Mutating an antibody against a Bacteroidota phosphoribosylpyrophosphate synthetase

A lone phenylalanine sits on a strand of the target site, among many acidic residues and lysines. The target is phosphoribosylpyrophosphate synthetase from Bacteroidota, possibly just one domain of it. The binder is an antibody Fv whose heavy chain (HC) and light chain (LC) are each numbered sequentially.

Target: MSNEYAKNERDNIEKYQAKGYTSNFSVVDGKLVDVEEKTKYTPQQVFVVEEHRYEGMSNPSDMSILYVIKTEDNNKGTALIGYGPTGNLNAAEFFKDIPKENYNN

Starting binder: VH: QVQLVQSGAEVKKPGASVKVSCKASGYTLTKQAINWVRQAPGQGLEWMGDIGRHDDNIQYDKKFQGRVTMTRDTSISTAYMELSRLRSDDTAVYYCARVLPLTEDNTYKEVWGQGTTVTVSS VL: DIQMTQSPSFLSASVGDRVTITCRASQGIIRLLAWYQQKPEKAPKRLIYAASRLQSGVPSRFSGSGSGTEFTLTISSLQPEDFATYYCQQKFGDPTTFGQGTKLEIK

Modelled complex:
């Protein structure tokens, strides 16, 4: 059996890439970084257009979130962030620090 | 200081094409998205499309789909917008705009070209 | 497409007045909204981005507010140089779209 959650993650990444969300973001040293262009963003400069949550099949606390992002300088892309027992606390803190008004609720 | 300098005014007949250039004057540190906006006489601003940070990341308004081509030549810091099969309602001022990389104050400046008047008349 | 509706389309006011221009989006756009000022025969100038952040060099009498679908631009004490046409632009959707504009005239 294929991993349905991994397939759904890949499908959503490709869906948003087709809509022009082609940049890849990661969190490094408290900043969101465009991994290809090396542009760095503070939480205030980041807008979350969509979130897609994925849970591990055997352990729901092995969650990940695909963040669909626009930045103040019109960069568009995604960040896939893992939230497990050993999750990336720096990434979690970054996304927690994004102003609530920058989230699409 | 960076300026966007656009090509000069054009007079075209219906059915022709126009290619407007937009050259960054000065120094560019990073690749940035370039937006194209037009304004018909006495009318509001109309977004036409952009070419994103990656050269293959191009978005057009559906109104122009099939008639517009946006390109960039980073070796000469110049962006282009070509509009084909011109008609009289394409008469407008065409602007390019981009966001500049910013300094330590964490603000991004948006710079507009001076505009290129395209007149389409029979 | 996301439609942006500005109101009013025309505004007549005197120097020293407080004026407010409203922009409504046809769907939620978070705070991905910019305000522009345009004078005759000039390119637009961005005043405000992210709904409320003032562009460097823009006088503090300009302010923006709003989130979701309703946004306002306020000029707290109108100056002679503020008579212009004002546009909002949403930067959330694809395509991005402008409001139809508000012309601010001397009363």
């Amino acid at each position: 059996m294929s991993n349905e959650y991994a397939k759904n993650e890949r499908d959503n990444i490709e869906k948003y890439q087709a809509k022009g969300y082609t940049s890849n973001f990661s969190v490094v040293d408290g900043k969101l970084v465009d991994v290809e262009e090396k542009t760095k963003y503070t939480p205030q400069q980041v807008f979350v257009v969509e979130e897609h949550r994925y849970e591990g099949m055997s352990n729901p606390s092995d969650m990940s979130i695909l963040y669909v992002i626009k930045t103040e300088d019109n960069n568009k892309g995604t960040a896939l962030i893992g939230y497990g027992p050993t999750g990336n606390l720096n990434a979690a803190e970054f996304f927690k620090d994004i102003p609530k008004e920058n989230y699409n609720n | 200081q960076v300026q966007l300098v656009q090509s000069g005014a054009e007079v075209k007949k219906p059915g022709a094409s126009v290619k407007v250039s937009c050259k960054a004057s000065g120094y560019t540190l990073t690749k940035q998205a370039i937006n194209w906006v037009r304004q018909a006489p006495g009318q509001g601003l109309e977004w036409m499309g952009d070419i994103g940070r990656h050269d293959d990341n191009i978005q057009y308004d559906k109104k122009f789909q099939g008639r517009v081509t946006m390109t960039r030549d980073t070796s000469i810091s110049t962006a282009y917008m070509e509009l084909s099969r011109l008609r009289s309602d394409d008469t407008a001022v065409y602007y390019c705009a981009r966001v500049l990389p910013l300094t330590e104050d964490n603000t991004y400046k948006e710079v507009w070209g001076q505009g290129t008047t395209v007149t389409v008349s029979s | 497409d996301i439609q942006m509706t500005q109101s009013p389309s025309f505004l007549s006011a005197s120097v020293g007045d407080r004026v407010t221009i409203t922009c409504r989006a046809s769907q939620g756009i978070i705070r991905l909204l910019a305000w522009y000022q345009q004078k005759p025969e000039k390119a637009p100038k961005r005043l405000i981005y992210a709904a409320s952040r003032l562009q460097s060099g823009v006088p503090s009498r300009f302010s923006g507010s709003g989130s979701g679908t309703e946004f306002t631009l306020t000029i707290s004490s109108l100056q002679p140089e503020d008579f212009a046409t004002y546009y909002c632009q949403q930067k959330f959707g694809d395509p991005t779209t402008f409001g139809q504009g508000t012309k601010l005239e001397i009363k």

All structures and binding effects here are computed predictions, not experimental measurements. Binder residues are marked HC or LC, and unmarked residues belong to the target. Each variant is made from the baseline, the best design so far, and compared with it.

1. Problem: How do HC N35S and LC I30N look for binding? Solution: Very poor; predicted binding deteriorates sharply. HC N35 has no stable target contact, whereas LC I30 rests against N102, Y103 and N104. Making that hydrophobic contact polar may be costly, but the variant cannot be placed reliably and either mutation could be responsible. The baseline stays.

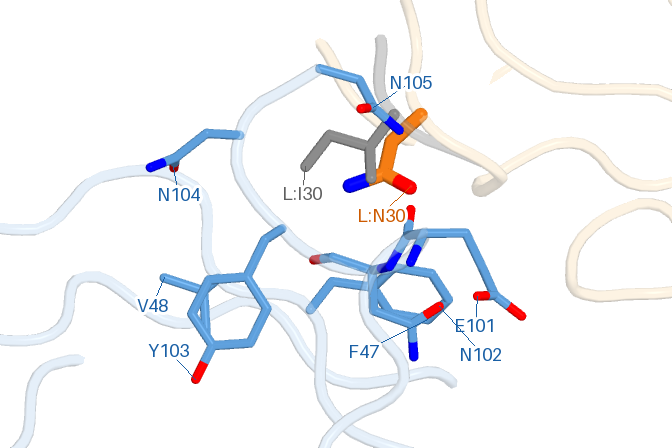
LC I30N near target N102, Y103 and N104, with the old side chain gray, the new one orange and target residues blue. Here and below, any dashes link polar atoms that lie close in one sampled model; only those that persist from model to model count as bonds in the text.

2. Problem: Good or bad for binding: HC R53H with HC Y108K? Solution: Bad, by prediction, so neither is kept. HC R53 forms a salt bridge with D73, which histidine replaces with a hydrogen bond. HC Y108 lies against Q45, E72 and D73, which lysine only grazes. The lost charge pair and the reduced packing may both contribute.

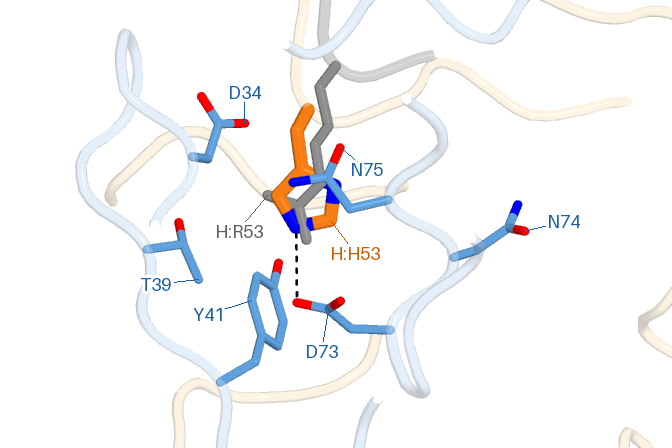
HC R53H beside target D73, N74 and N75.

3. Problem: Say what HC N106Y and LC R53Y do to the interaction with the target. Solution: They greatly loosen the modelled interaction and are dropped. HC N106 only brushes Q45, but LC R53 makes a salt bridge with E72 that neutral tyrosine cannot reproduce. With no dependable structure for the variant, this explanation remains tentative.

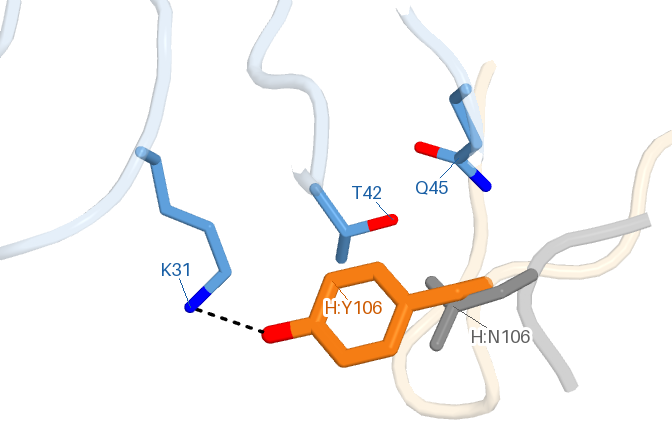
HC N106Y near target T42 and Q45.

4. Problem: Does the variant with LC K91Q and LC F92D enhance binding? Solution: No, it is expected to reduce binding severely, and the baseline stands. Both original residues hydrogen-bond to K70 through their backbones, and LC F92 also packs against V49 and N104. The variant's placement is uncertain, but aspartate seems a poor substitute for an aromatic ring beside valine.

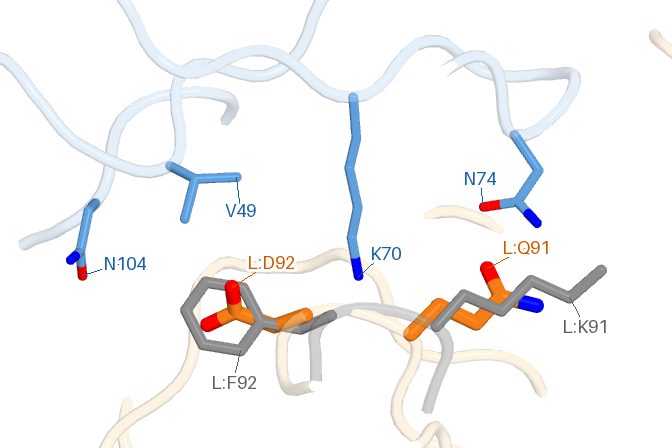
LC K91Q and LC F92D with target V49, K70, N74 and N104.

5. Problem: How do HC R53L and HC Q59W look for binding? Solution: Poor; computed binding deteriorates, and both are discarded. Leucine gives up the D73 salt bridge and finds no lasting contact. Tryptophan settles against K19, which glutamine only skims, but HC N57 loses G20 and LC R31 loses F47. The losses apparently outweigh the gain.

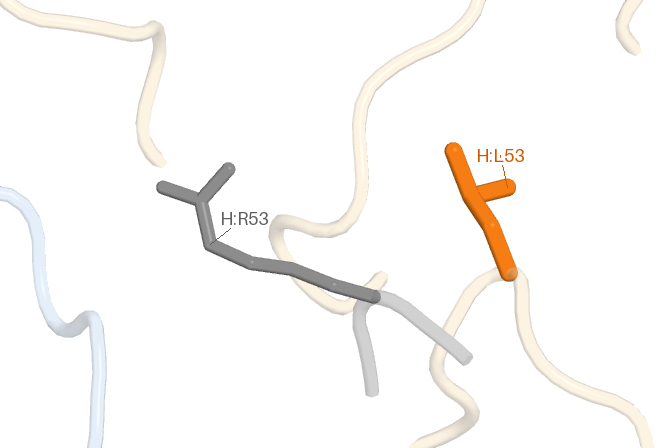
HC R53L, with the old binder laid onto the new pose and no target residue close enough to draw.

6. Problem: Good or bad for binding: HC N35Q with HC N57L? Solution: Bad in the model, so the baseline stays. HC position 35 has no steady contact before or after. Leucine preserves the packing of HC N57 against G20 and T22 but cannot make its hydrogen bonds to T22 and the G20 backbone, a plausible cause of the decline.

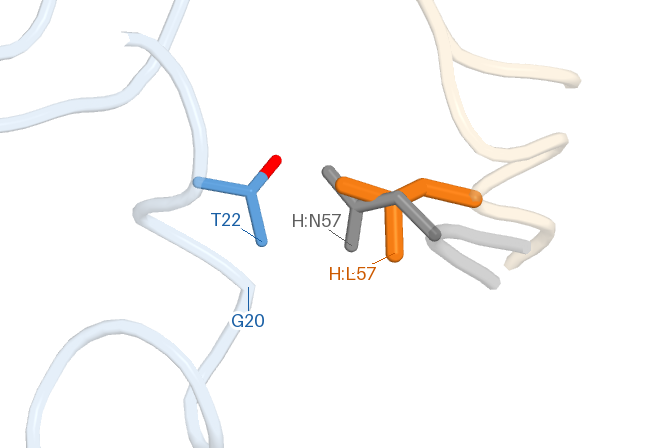
HC N57L beside target G20 and T22.

7. Problem: Say what LC L32D and LC D94S do to the interaction. Solution: They are predicted to loosen it drastically, and neither is retained. LC L32 lies against F47 and K70, while LC D94 pairs with K76. No trustworthy complex emerges, possibly because the mutations put a charge beside the phenylalanine while removing a salt bridge.

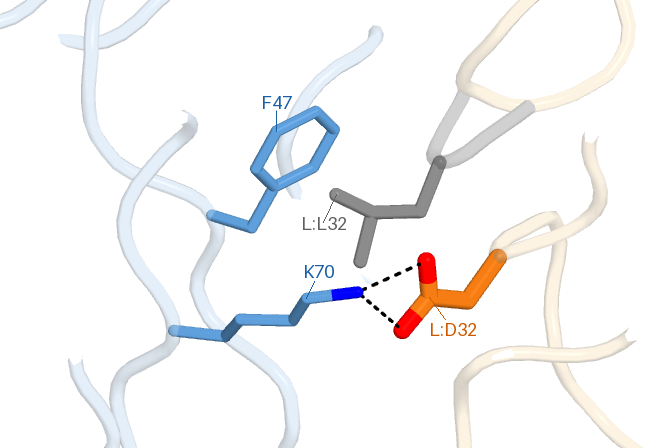
LC L32D beside target F47 and K70.

8. Problem: Does the variant with HC H54G and LC R31Y enhance binding? Solution: No, predicted binding falls steeply, so the baseline holds. HC H54 hardly reaches T22, S23 and E36, whereas LC R31 leans on F47 and E101 and hydrogen-bonds to N102. Losing arginine is the likelier problem, though the new contacts cannot be established.

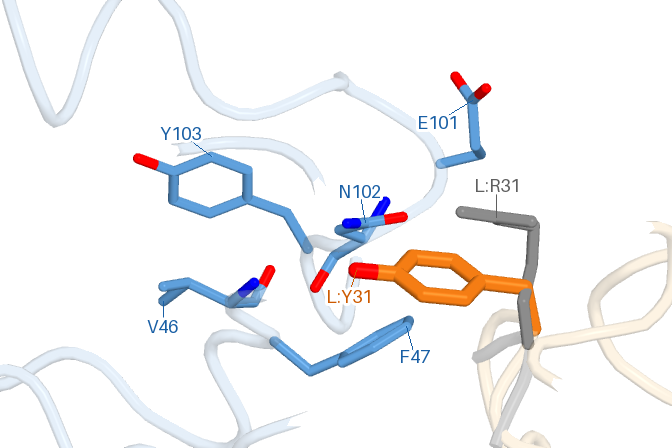
LC R31Y near target F47, E101 and N102, with the variant laid onto the earlier design's pose.

9. Problem: How do HC Y108W and LC D94I look for binding? Solution: Poor; modelled binding deteriorates, and both are set aside. Tryptophan keeps the tyrosine's contacts and adds Y41, and packing also grows at G20 and E72. Isoleucine, however, forfeits the K76 salt bridge, which may be worth more than the added packing.

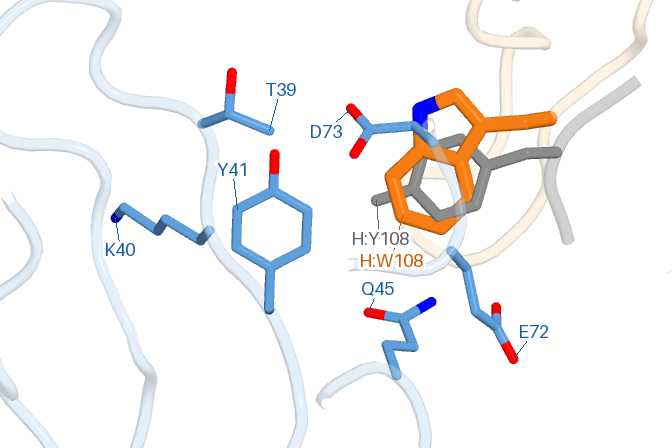
HC Y108W with target Y41, Q45, E72 and D73.

10. Problem: Good or bad for binding: HC N35G with LC R31D? Solution: Very bad, as computed, and the baseline is unchanged. Aspartate lacks the reach of LC R31 toward F47 and N102 and could repel E101. Glycine might separately unsettle the antibody itself. No reliable bound arrangement is available to check either idea.

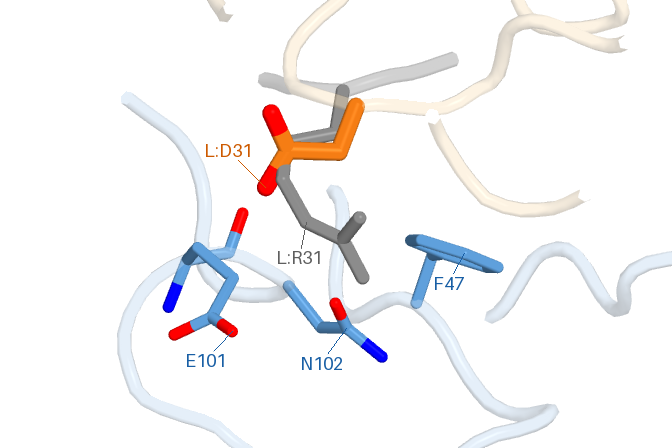
LC R31D near target F47, E101 and N102.

11. Problem: Say what HC Y108N and LC Y49E do to the interaction. Solution: They tighten the predicted interaction, and both enter the baseline. Asparagine retains only the D73 contact, and glutamate scarcely meets E72, where LC Y49 packs. Elsewhere, HC N57 loses G20, while HC R53 leaves N75 for a hydrogen bond to S23 and a salt bridge with E37. That shift may help; the mutated residues' own contacts do not explain the gain.

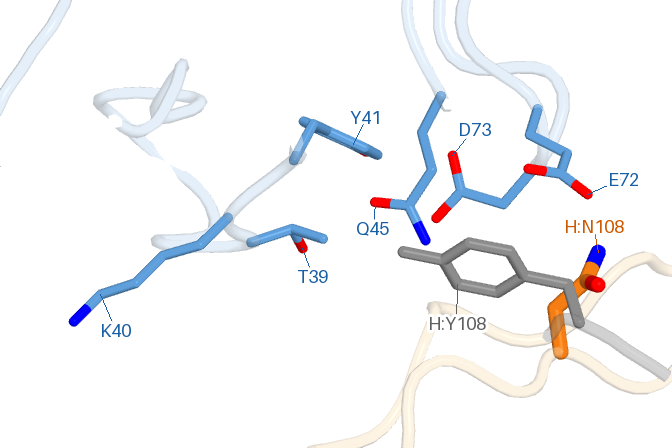
HC Y108N with target Q45, E72 and D73.

12. Problem: Does the variant with LC E49Y and LC K91L enhance binding? Solution: Yes, it enhances predicted binding and becomes the baseline. The restored tyrosine rests on E72 again, and leucine keeps the backbone hydrogen bond to K70, although HC contacts with S23 and, from HC N108, with D73 lapse. Renewed packing or less positive charge near K70 could account for the gain.

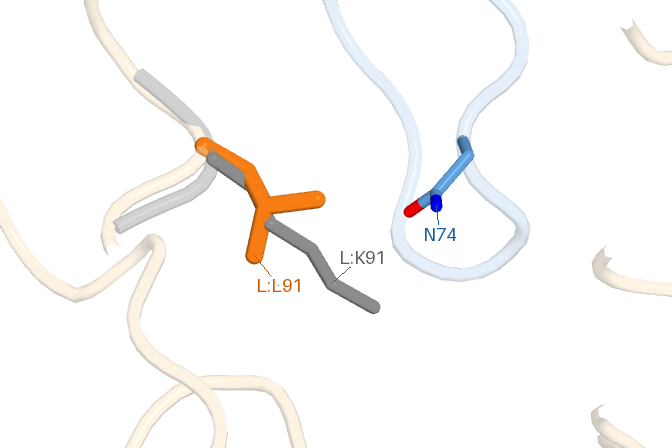
LC K91L beside target N74.

13. Problem: How do HC V99R and LC R31H look for binding? Solution: Very poor; expected binding drops sharply, and neither is kept. HC V99 fits against D73 and N74, where arginine may be too bulky. Histidine may miss the contacts of LC R31 with E101 and N102. The variant's position is too uncertain to tell.

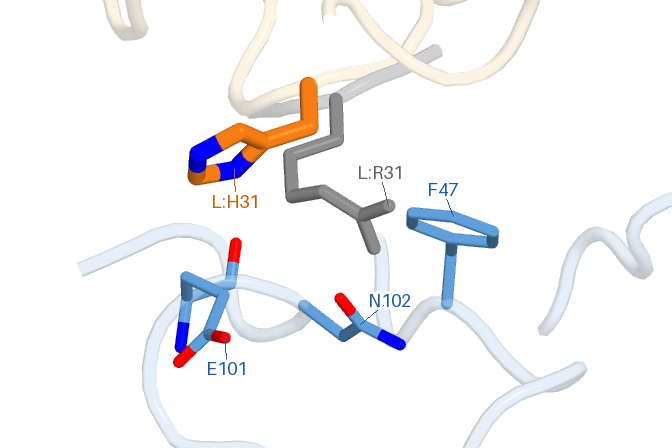
LC R31H near target F47, E101 and N102.

14. Problem: Good or bad for binding: HC V99D with LC R53N? Solution: Neither; predicted binding is about the same, so the baseline stays. Aspartate keeps the valine's packing and adds a hydrogen bond to N74, while asparagine turns the E72 salt bridge into a hydrogen bond. The effects may cancel, or both may be small.

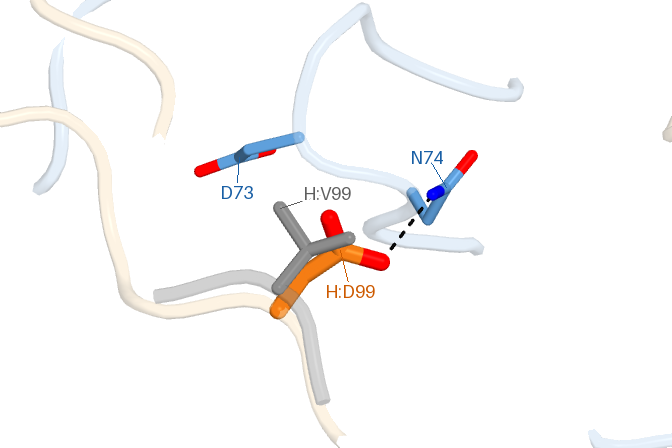
HC V99D beside target D73 and N74.

15. Problem: Say what HC T30R and HC Q32R do to the interaction. Solution: They tighten it in the model, and both are carried forward. The original residues make only glancing contact. HC R30 now lies against E37, which HC K31 releases. HC R32 forms salt bridges with E37 and D73, hydrogen-bonds to Y41 and the D73 backbone, and touches N75. Long cationic side chains appear to suit this acidic patch, though neither mutation is tested alone.

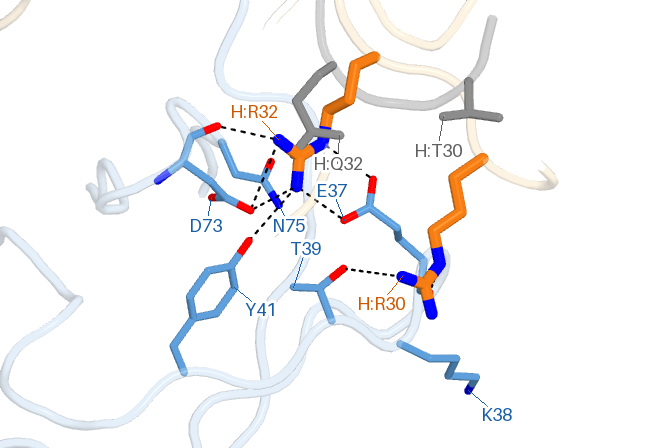
HC T30R and HC Q32R with target E37, Y41, D73 and N75.

16. Problem: Does the variant with HC H54K and LC L91E enhance binding? Solution: No, computed binding is essentially unaltered, and the baseline remains. Lysine loses the histidine's hydrogen bond to E36. Glutamate keeps the backbone bond to K70 and adds a hydrogen bond to N74, while LC R31 gains E101 and LC A50 gains F47. The exchange seems roughly even.

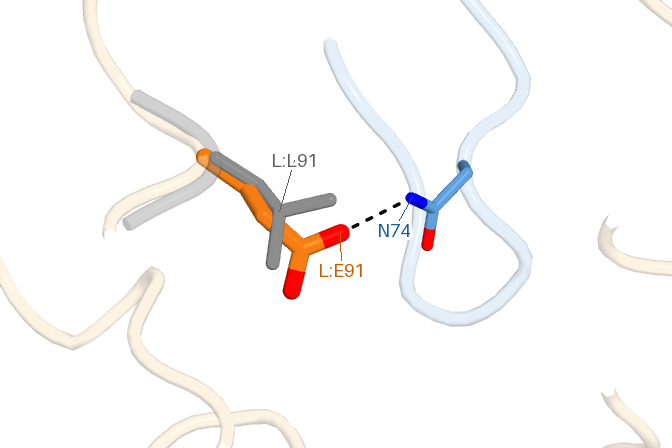
LC L91E beside target N74.

The best design is variant 15, which carries HC T30R, HC Q32R, HC Y108N and LC K91L. It is predicted to bind far better than the start, and its interface is modelled with confidence.

Final binder: VH: QVQLVQSGAEVKKPGASVKVSCKASGYTLRKRAINWVRQAPGQGLEWMGDIGRHDDNIQYDKKFQGRVTMTRDTSISTAYMELSRLRSDDTAVYYCARVLPLTEDNTNKEVWGQGTTVTVSS VL: DIQMTQSPSFLSASVGDRVTITCRASQGIIRLLAWYQQKPEKAPKRLIYAASRLQSGVPSRFSGSGSGTEFTLTISSLQPEDFATYYCQQLFGDPTTFGQGTKLEIK

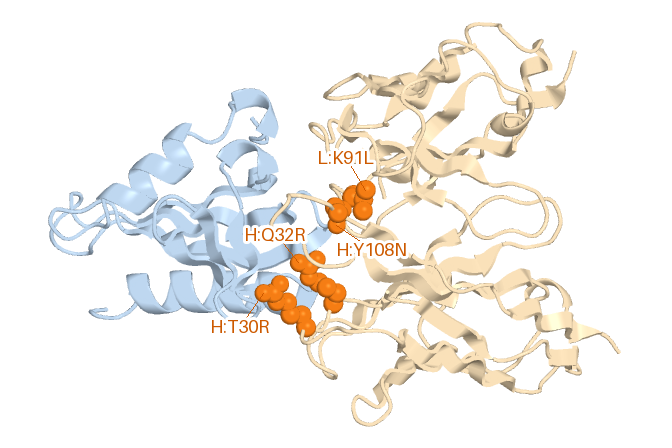
The final complex, with the target pale blue, the binder pale orange and side chains that differ from the start as orange spheres.

The predictions favor arginines facing the target's acidic patch: HC R30 at E37, HC R32 between E37 and D73, and HC R53 at D34, E36 and E37. They also favor a hydrogen-bonding side chain at HC 57 for T22. Around F47 and V49, the preferred designs keep hydrophobic LC I30, LC L32 and LC F92, with LC R31 reaching N102. LC Y49 and LC R53 meet E72, and acidic LC D94 pairs with K70 and K76. A small polar residue serves at HC 108, while LC 91, which holds K70 through its backbone, accepts leucine or glutamate.

The predictions disfavor polar or acidic replacements in the hydrophobic LC cluster, replacing LC R31 or HC R53, and removing the charge of LC D94. Because the mutations all come in pairs, each single-position preference remains an inference.